Engineer: The target is a type II toxin-antitoxin system death-on-curing family toxin from Chloroflexota.

Target sequence: MMIRFLSEAIILAIHDDQIRLYGGKYGVRDASALDSALHMPQAQFSGQFLHSTIFHMAAAYGFHLSQNHPFLDGNKRTAGMAMFTFLQLNDLEPTATEIDYYQAMMAVASGSMSKEQLTDWLQTATHGIPPEIA

Starting minibinder: SEAEEARKVLDALLKELKAKADDPNATEEEVKKAINDFIDSQPPESRKKFEKIKNAFESSGGDPKRAVVEANRISTLLKVEELLAQ

Analyst: All the structures and binding effects discussed here are computed predictions, with none measured in a laboratory.

Engineer: What happens in the first trial, with R66L and R73K in the binder's fourth helix?

Analyst: The pair is predicted to diminish binding. Binder Arg73 originally lies against target Met81, Phe84, Thr97 and Glu98 and hydrogen-bonds to the Ala96 backbone, while binder Arg66 only grazes the target. The variant has no reliable placement. Lysine may replace arginine's broad, flat tip poorly, but neither mutation is isolated.

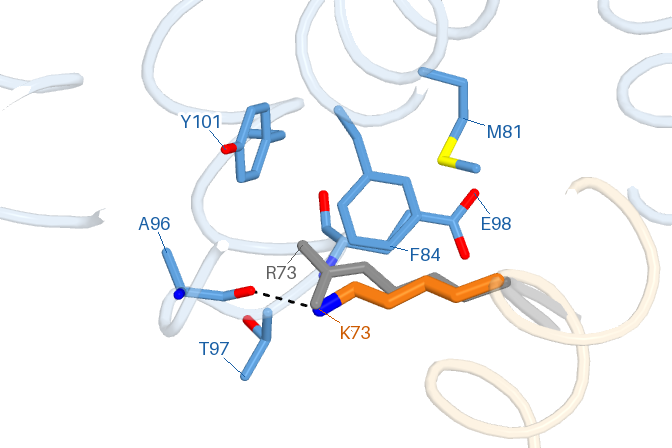
R73K is shown near target Met81, Phe84, Ala96 and Glu98, with the old side chain gray, the new one orange and target residues blue. Throughout, dashed lines are the polar contacts of just the one model drawn; only those that persist from model to model count as bonds in the text.

Engineer: What about T76K, along the same helix?

Analyst: It is also predicted to diminish binding. Binder Thr76 rests against target Ile14 and Met81. Lysine's placement is uncertain, but a long, charged side chain probably suits that hydrophobic patch poorly.

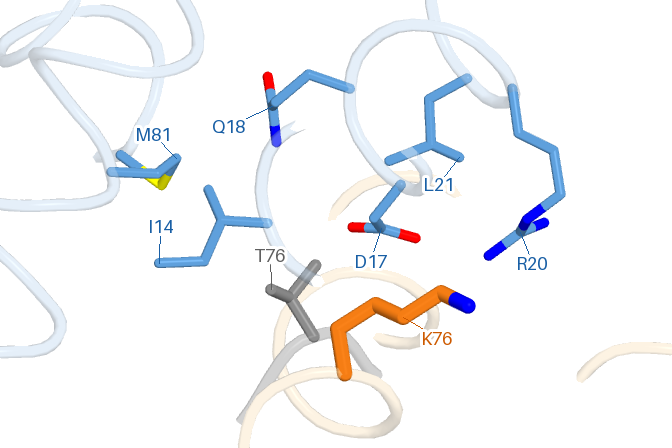
T76K is shown with target Ile14, Asp17 and Met81.

Engineer: And K79Q with V80L?

Analyst: Together they are predicted to diminish binding. Binder Lys79 touches target Ala13 and forms a salt bridge with Asp17, while binder Val80 meets target Ile10, Thr85 and Leu89. No dependable complex emerges, so either the lost charge or the added bulk could matter.

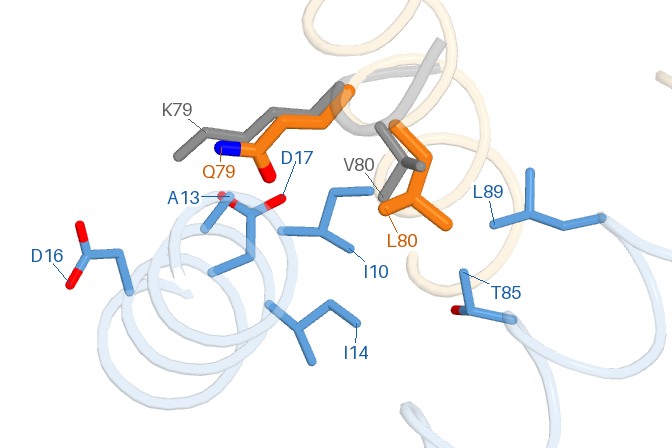
V80L and K79Q are overlaid on the earlier design's pose, near target Ile10, Asp17 and Thr85.

Engineer: How do K79I and V80W fare?

Analyst: Again, the prediction is diminished binding. Isoleucine cannot make the salt bridge to target Asp17, and tryptophan may crowd valine's space, though the new contacts are too uncertain to tell.

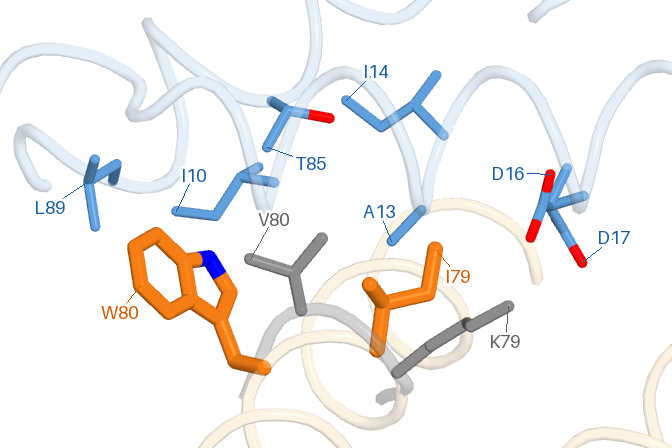
V80W and K79I appear beside target Ile10, Asp17 and Leu89.

Engineer: What does K79E do alone?

Analyst: This charge reversal is predicted to diminish binding. The binder has no settled position, plausibly because attraction to target Asp17 becomes repulsion.

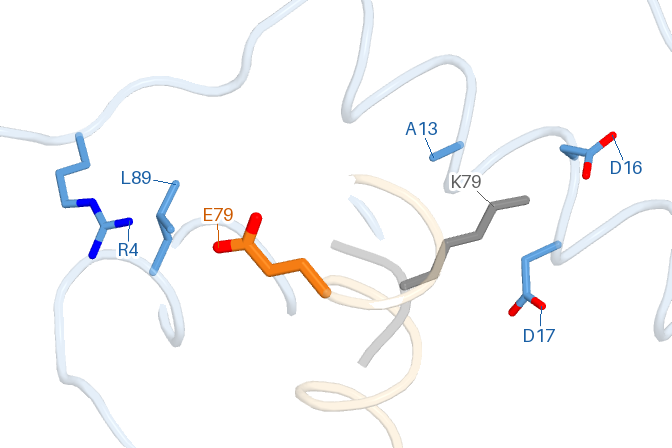
K79E is shown near target Ala13, Asp16 and Asp17.

Engineer: What about R73Q and L77R?

Analyst: They are predicted to diminish binding, so the starting design stays. Binder Leu77 nestles against target Phe84, Thr85 and Gln88. Adding charge there while shortening binder Arg73 may disrupt both sites, but no trustworthy pose shows how.

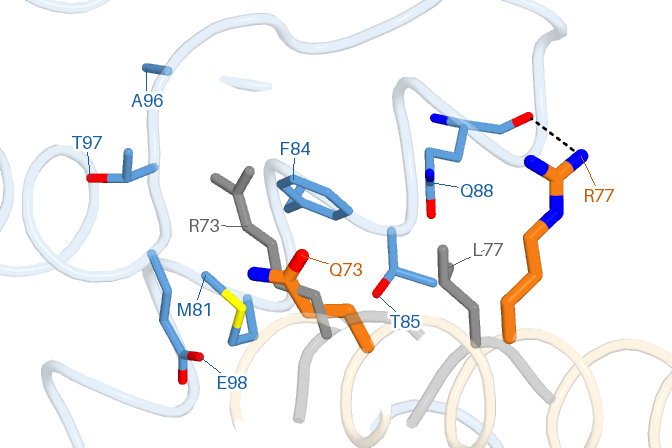
R73Q and L77R appear with target Met81, Phe84, Thr85 and Gln88.

Engineer: And K79H with L84E?

Analyst: This pair is predicted to boost binding greatly, giving a new best design so far. Binder His79 still touches target Ala13 and replaces the Asp17 salt bridge with a hydrogen bond. Binder Leu84 lay against target Ile10 and Leu89, whereas glutamate keeps the Ile10 contact and forms a salt bridge with target loop residue Arg4. That charge pairing may help, but the credit belongs to the mutations jointly, and both carry forward.

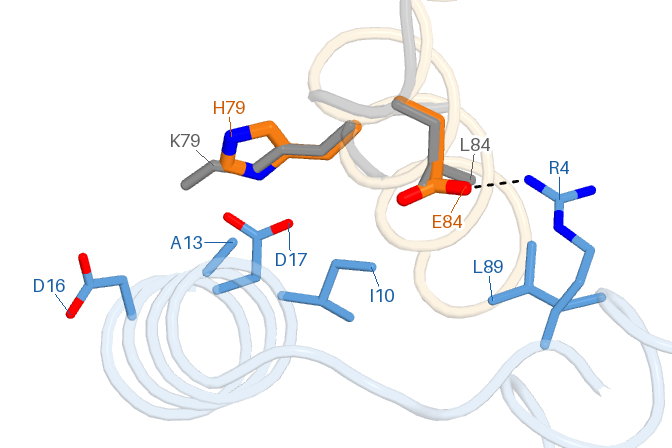
K79H and L84E are shown with target Arg4, Ile10, Ala13 and Asp17.

Engineer: On that design, what do R66Y and L77D do?

Analyst: They are predicted to diminish binding sharply. Beforehand, binder Arg66 touches target Ile99, and binder Leu77 covers target Met81, Phe84, Thr85 and Gln88. The variant cannot be placed reliably. Burying aspartate there would probably be costly, though tyrosine may contribute.

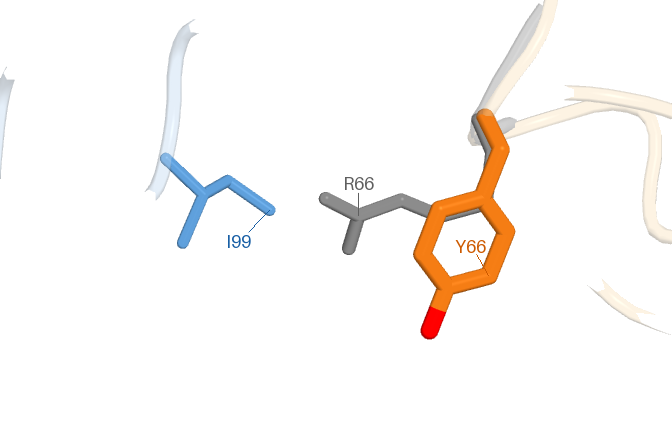
R66Y is overlaid on the earlier design's pose beside target Ile99.

Engineer: How about T76N and L83M?

Analyst: Greatly diminished binding is predicted. In the best design so far, binder Thr76 hydrogen-bonds to target Asp17 while touching Ile14 and Met81, and binder Leu83 meets target Ile10. Asparagine may be too polar for threonine's mixed surroundings, but the pose is uncertain and the mutations' effects cannot be separated.

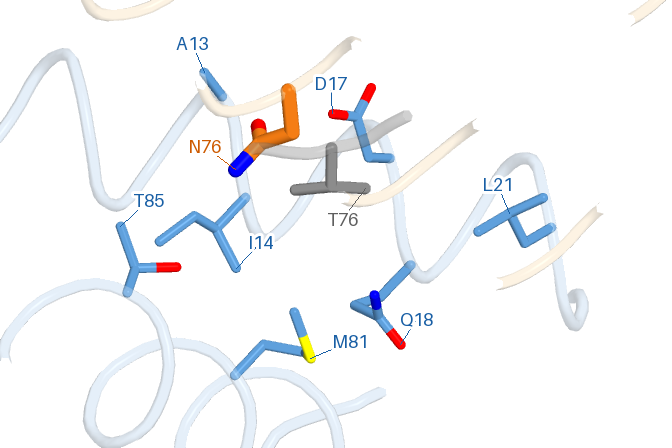
T76N appears among target Ile14, Asp17 and Met81.

Engineer: What does N72A do?

Analyst: It is predicted to boost binding and is kept. Alanine touches target Leu21 just as asparagine did, and binder Arg73 gains a hydrogen bond to the backbone of target Thr97. A small nonpolar group probably suits the leucine and lets the helix settle.

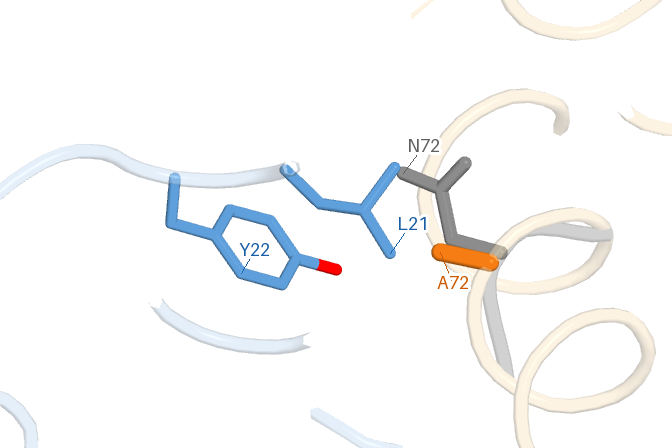
N72A is shown beside target Leu21 and Tyr22.

Engineer: And T76Y?

Analyst: Tyrosine is predicted to diminish binding severely. No convincing arrangement emerges, which suggests that its ring cannot fit where threonine sits among target Ile14, Asp17 and Met81.

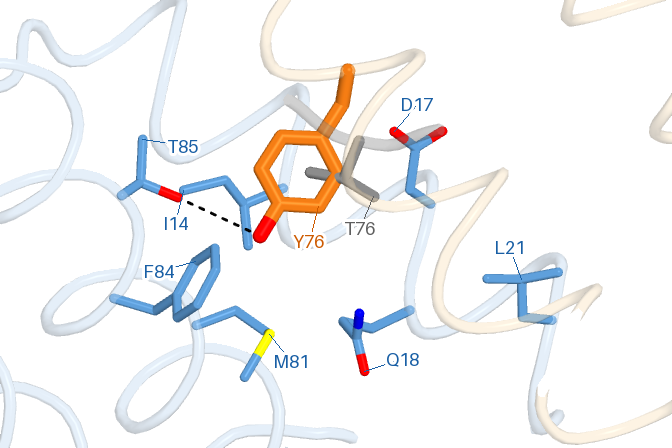
T76Y appears with target Ile14, Asp17, Met81 and Phe84.

Engineer: What about V69A?

Analyst: This mutation is predicted to boost binding and joins the best design so far. Binder Val69 rested on target Glu98, while alanine only brushes target Tyr22 and Glu98. Trimming it might ease crowding, but the contacts do not explain the gain.

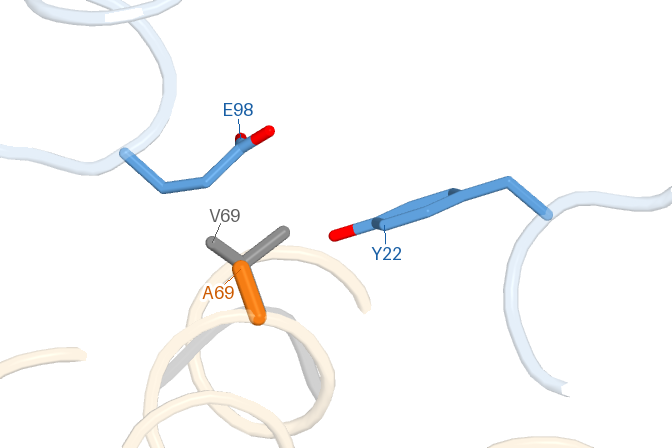
V69A is shown near target Tyr22 and Glu98.

Engineer: How does R73D fare?

Analyst: It is predicted to diminish binding greatly. Arginine's packing against target Met81 and Phe84 disappears, along with its hydrogen bonds to the Ala96 and Thr97 backbone. Aspartate instead sits near target Glu98, where the like charges probably repel.

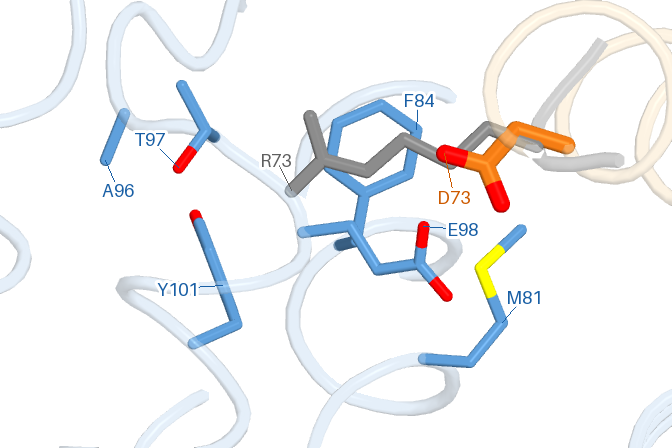
R73D appears with target Phe84, Ala96, Thr97 and Glu98.

Engineer: And L83K?

Analyst: Predicted binding is essentially unchanged, so leucine stays. Lysine trades contact with target Ile10 for Ala13, and binder His79 gains packing against target Asp17. These changes may offset each other.

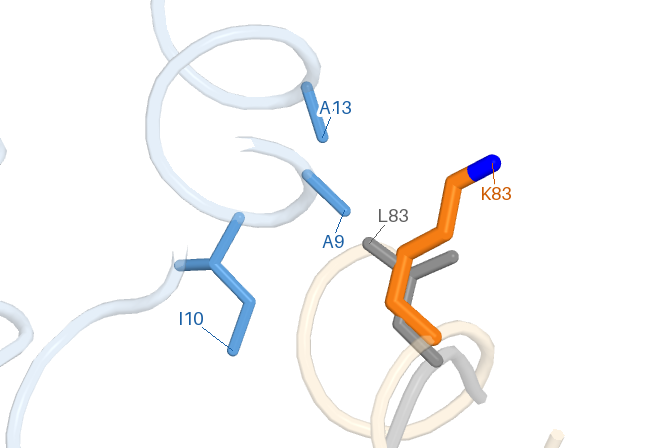
L83K is shown beside target Ala9, Ile10 and Ala13.

Engineer: What happens with A72F and R73F?

Analyst: The combination is predicted to diminish binding steeply. Binder Phe72 reaches target Asp17 and Gln18 as well as Leu21. Binder Phe73 meets target Met81, Phe84, Glu98 and Tyr101 but cannot supply arginine's hydrogen bonds. In the binder's first helix, Leu14 and Lys18 also lose their hold on target Leu21. The rings' packing apparently cannot repay those losses.

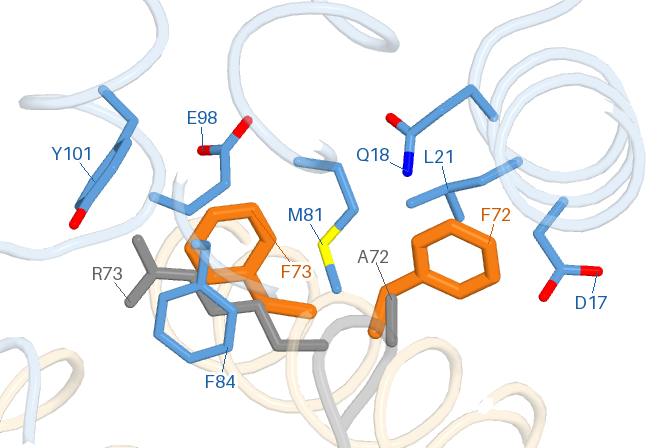
R73F and A72F appear with target Asp17, Leu21, Phe84 and Tyr101.

Engineer: What about A72M alone?

Analyst: Methionine is predicted to diminish binding. It keeps alanine's contact with target Leu21 and adds Tyr22, but binder Leu14 loses touch with that leucine. A larger side chain here may keep the first helix away.

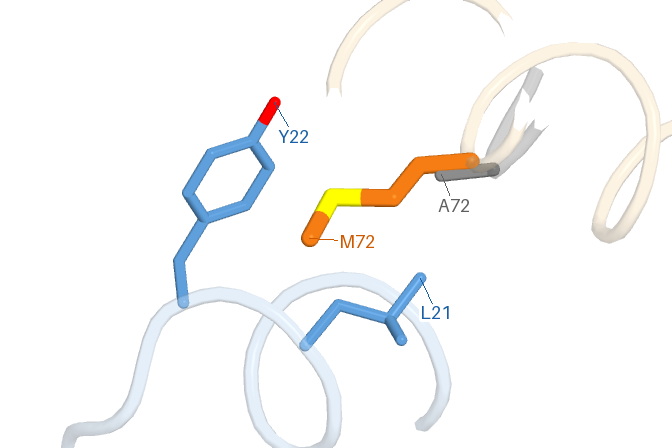
A72M is shown with target Leu21 and Tyr22.

Engineer: And R66K with T76I?

Analyst: Binding is predicted to stay about level, and neither is kept. Binder Ile76 gives up the hydrogen bond to target Asp17 but lies against Ile14, Asp17, Gln18, Leu21 and Met81. Binder position 66 shifts from target Thr97 to Ile99, and binder Ala69 and Glu70 gain contacts nearby. Meanwhile, binder Leu14 and His79 leave target Leu21 and Ala13, respectively. Isoleucine may be tolerated because it branches near the backbone, as threonine does.

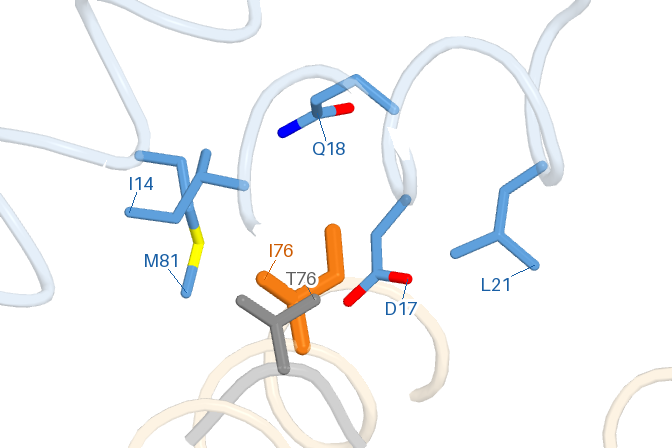
T76I appears among target Ile14, Asp17, Gln18, Leu21 and Met81.

Engineer: What does L83F do?

Analyst: The prediction is strongly diminished binding. Contact moves from target Ile10 to Ala13, and binder Arg73 loses its hydrogen bond to target Thr97. Lysine made the same local switch harmlessly, so the cause may be the rigid ring shifting the helix.

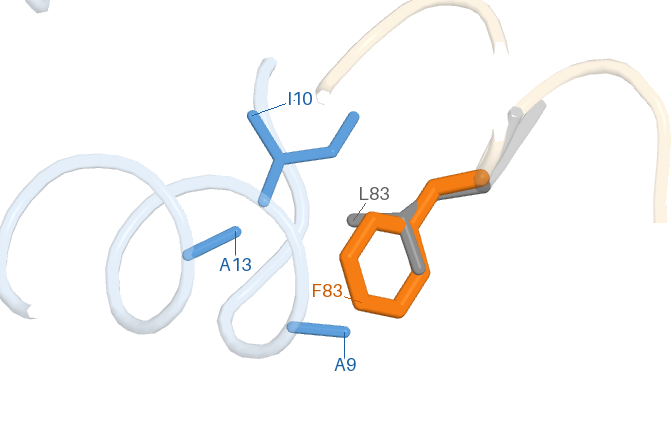
L83F is shown near target Ala9, Ile10 and Ala13.

Engineer: How about R73T?

Analyst: It is predicted to diminish binding greatly. Threonine still touches target Met81 and Phe84 and hydrogen-bonds to Glu98, while binder Glu84 gains contact with target Leu89. However, the bonds to the backbone of target Ala96 and Thr97 are gone, suggesting that arginine's reach matters.

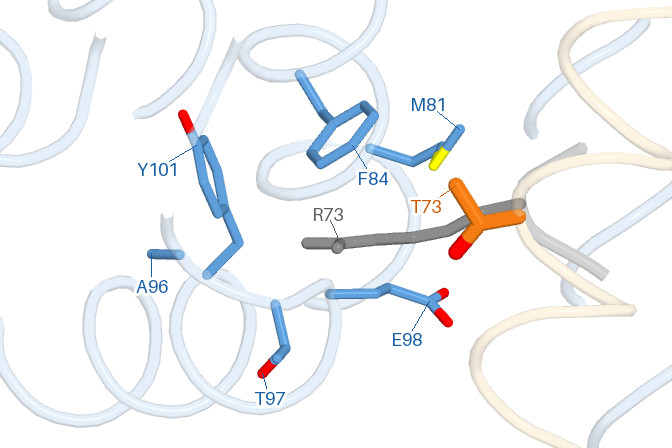
R73T appears with target Met81, Phe84, Ala96, Thr97 and Glu98.

Engineer: Which design is best overall?

Analyst: The one carrying V69A, N72A, K79H and L84E, which has a confidently modelled interface and is predicted to bind far better than the start.

Final sequence: SEAEEARKVLDALLKELKAKADDPNATEEEVKKAINDFIDSQPPESRKKFEKIKNAFESSGGDPKRAVAEAARISTLLHVEELEAQ

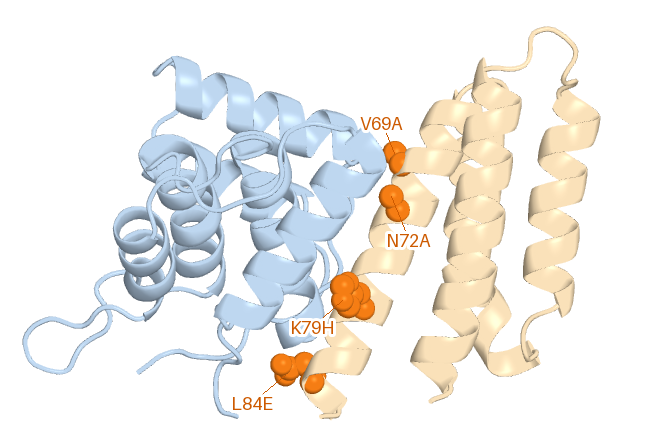
The whole final complex shows the target in pale blue and the binder in pale orange, with side chains that differ from the start as orange spheres.

Engineer: What does this target want from a binder?

Analyst: The predictions favor an interface carried by the binder's fourth helix, with Arg73 lying across target Met81 and Phe84 and bonding to the backbone of Ala96 and Thr97. Every variant replacing that arginine fares worse. They also favor a compact, branched residue at binder position 76, with Leu77 and Val80 covering the neighboring hydrophobic surface. Alanine is preferred at binder positions 69 and 72, the latter apparently leaving room for the first helix to meet target Leu21. Binder His79 and Glu84 are favored together, facing target Asp17 and Arg4, and binder position 83 accepts leucine or lysine.

On the binder, the predictions argue against acids at 73 or 79, long or bulky side chains at 72 or 76, and phenylalanine at 83. Charge at 77 and extra bulk at 80 also look unfavorable, though that evidence comes only from paired mutations.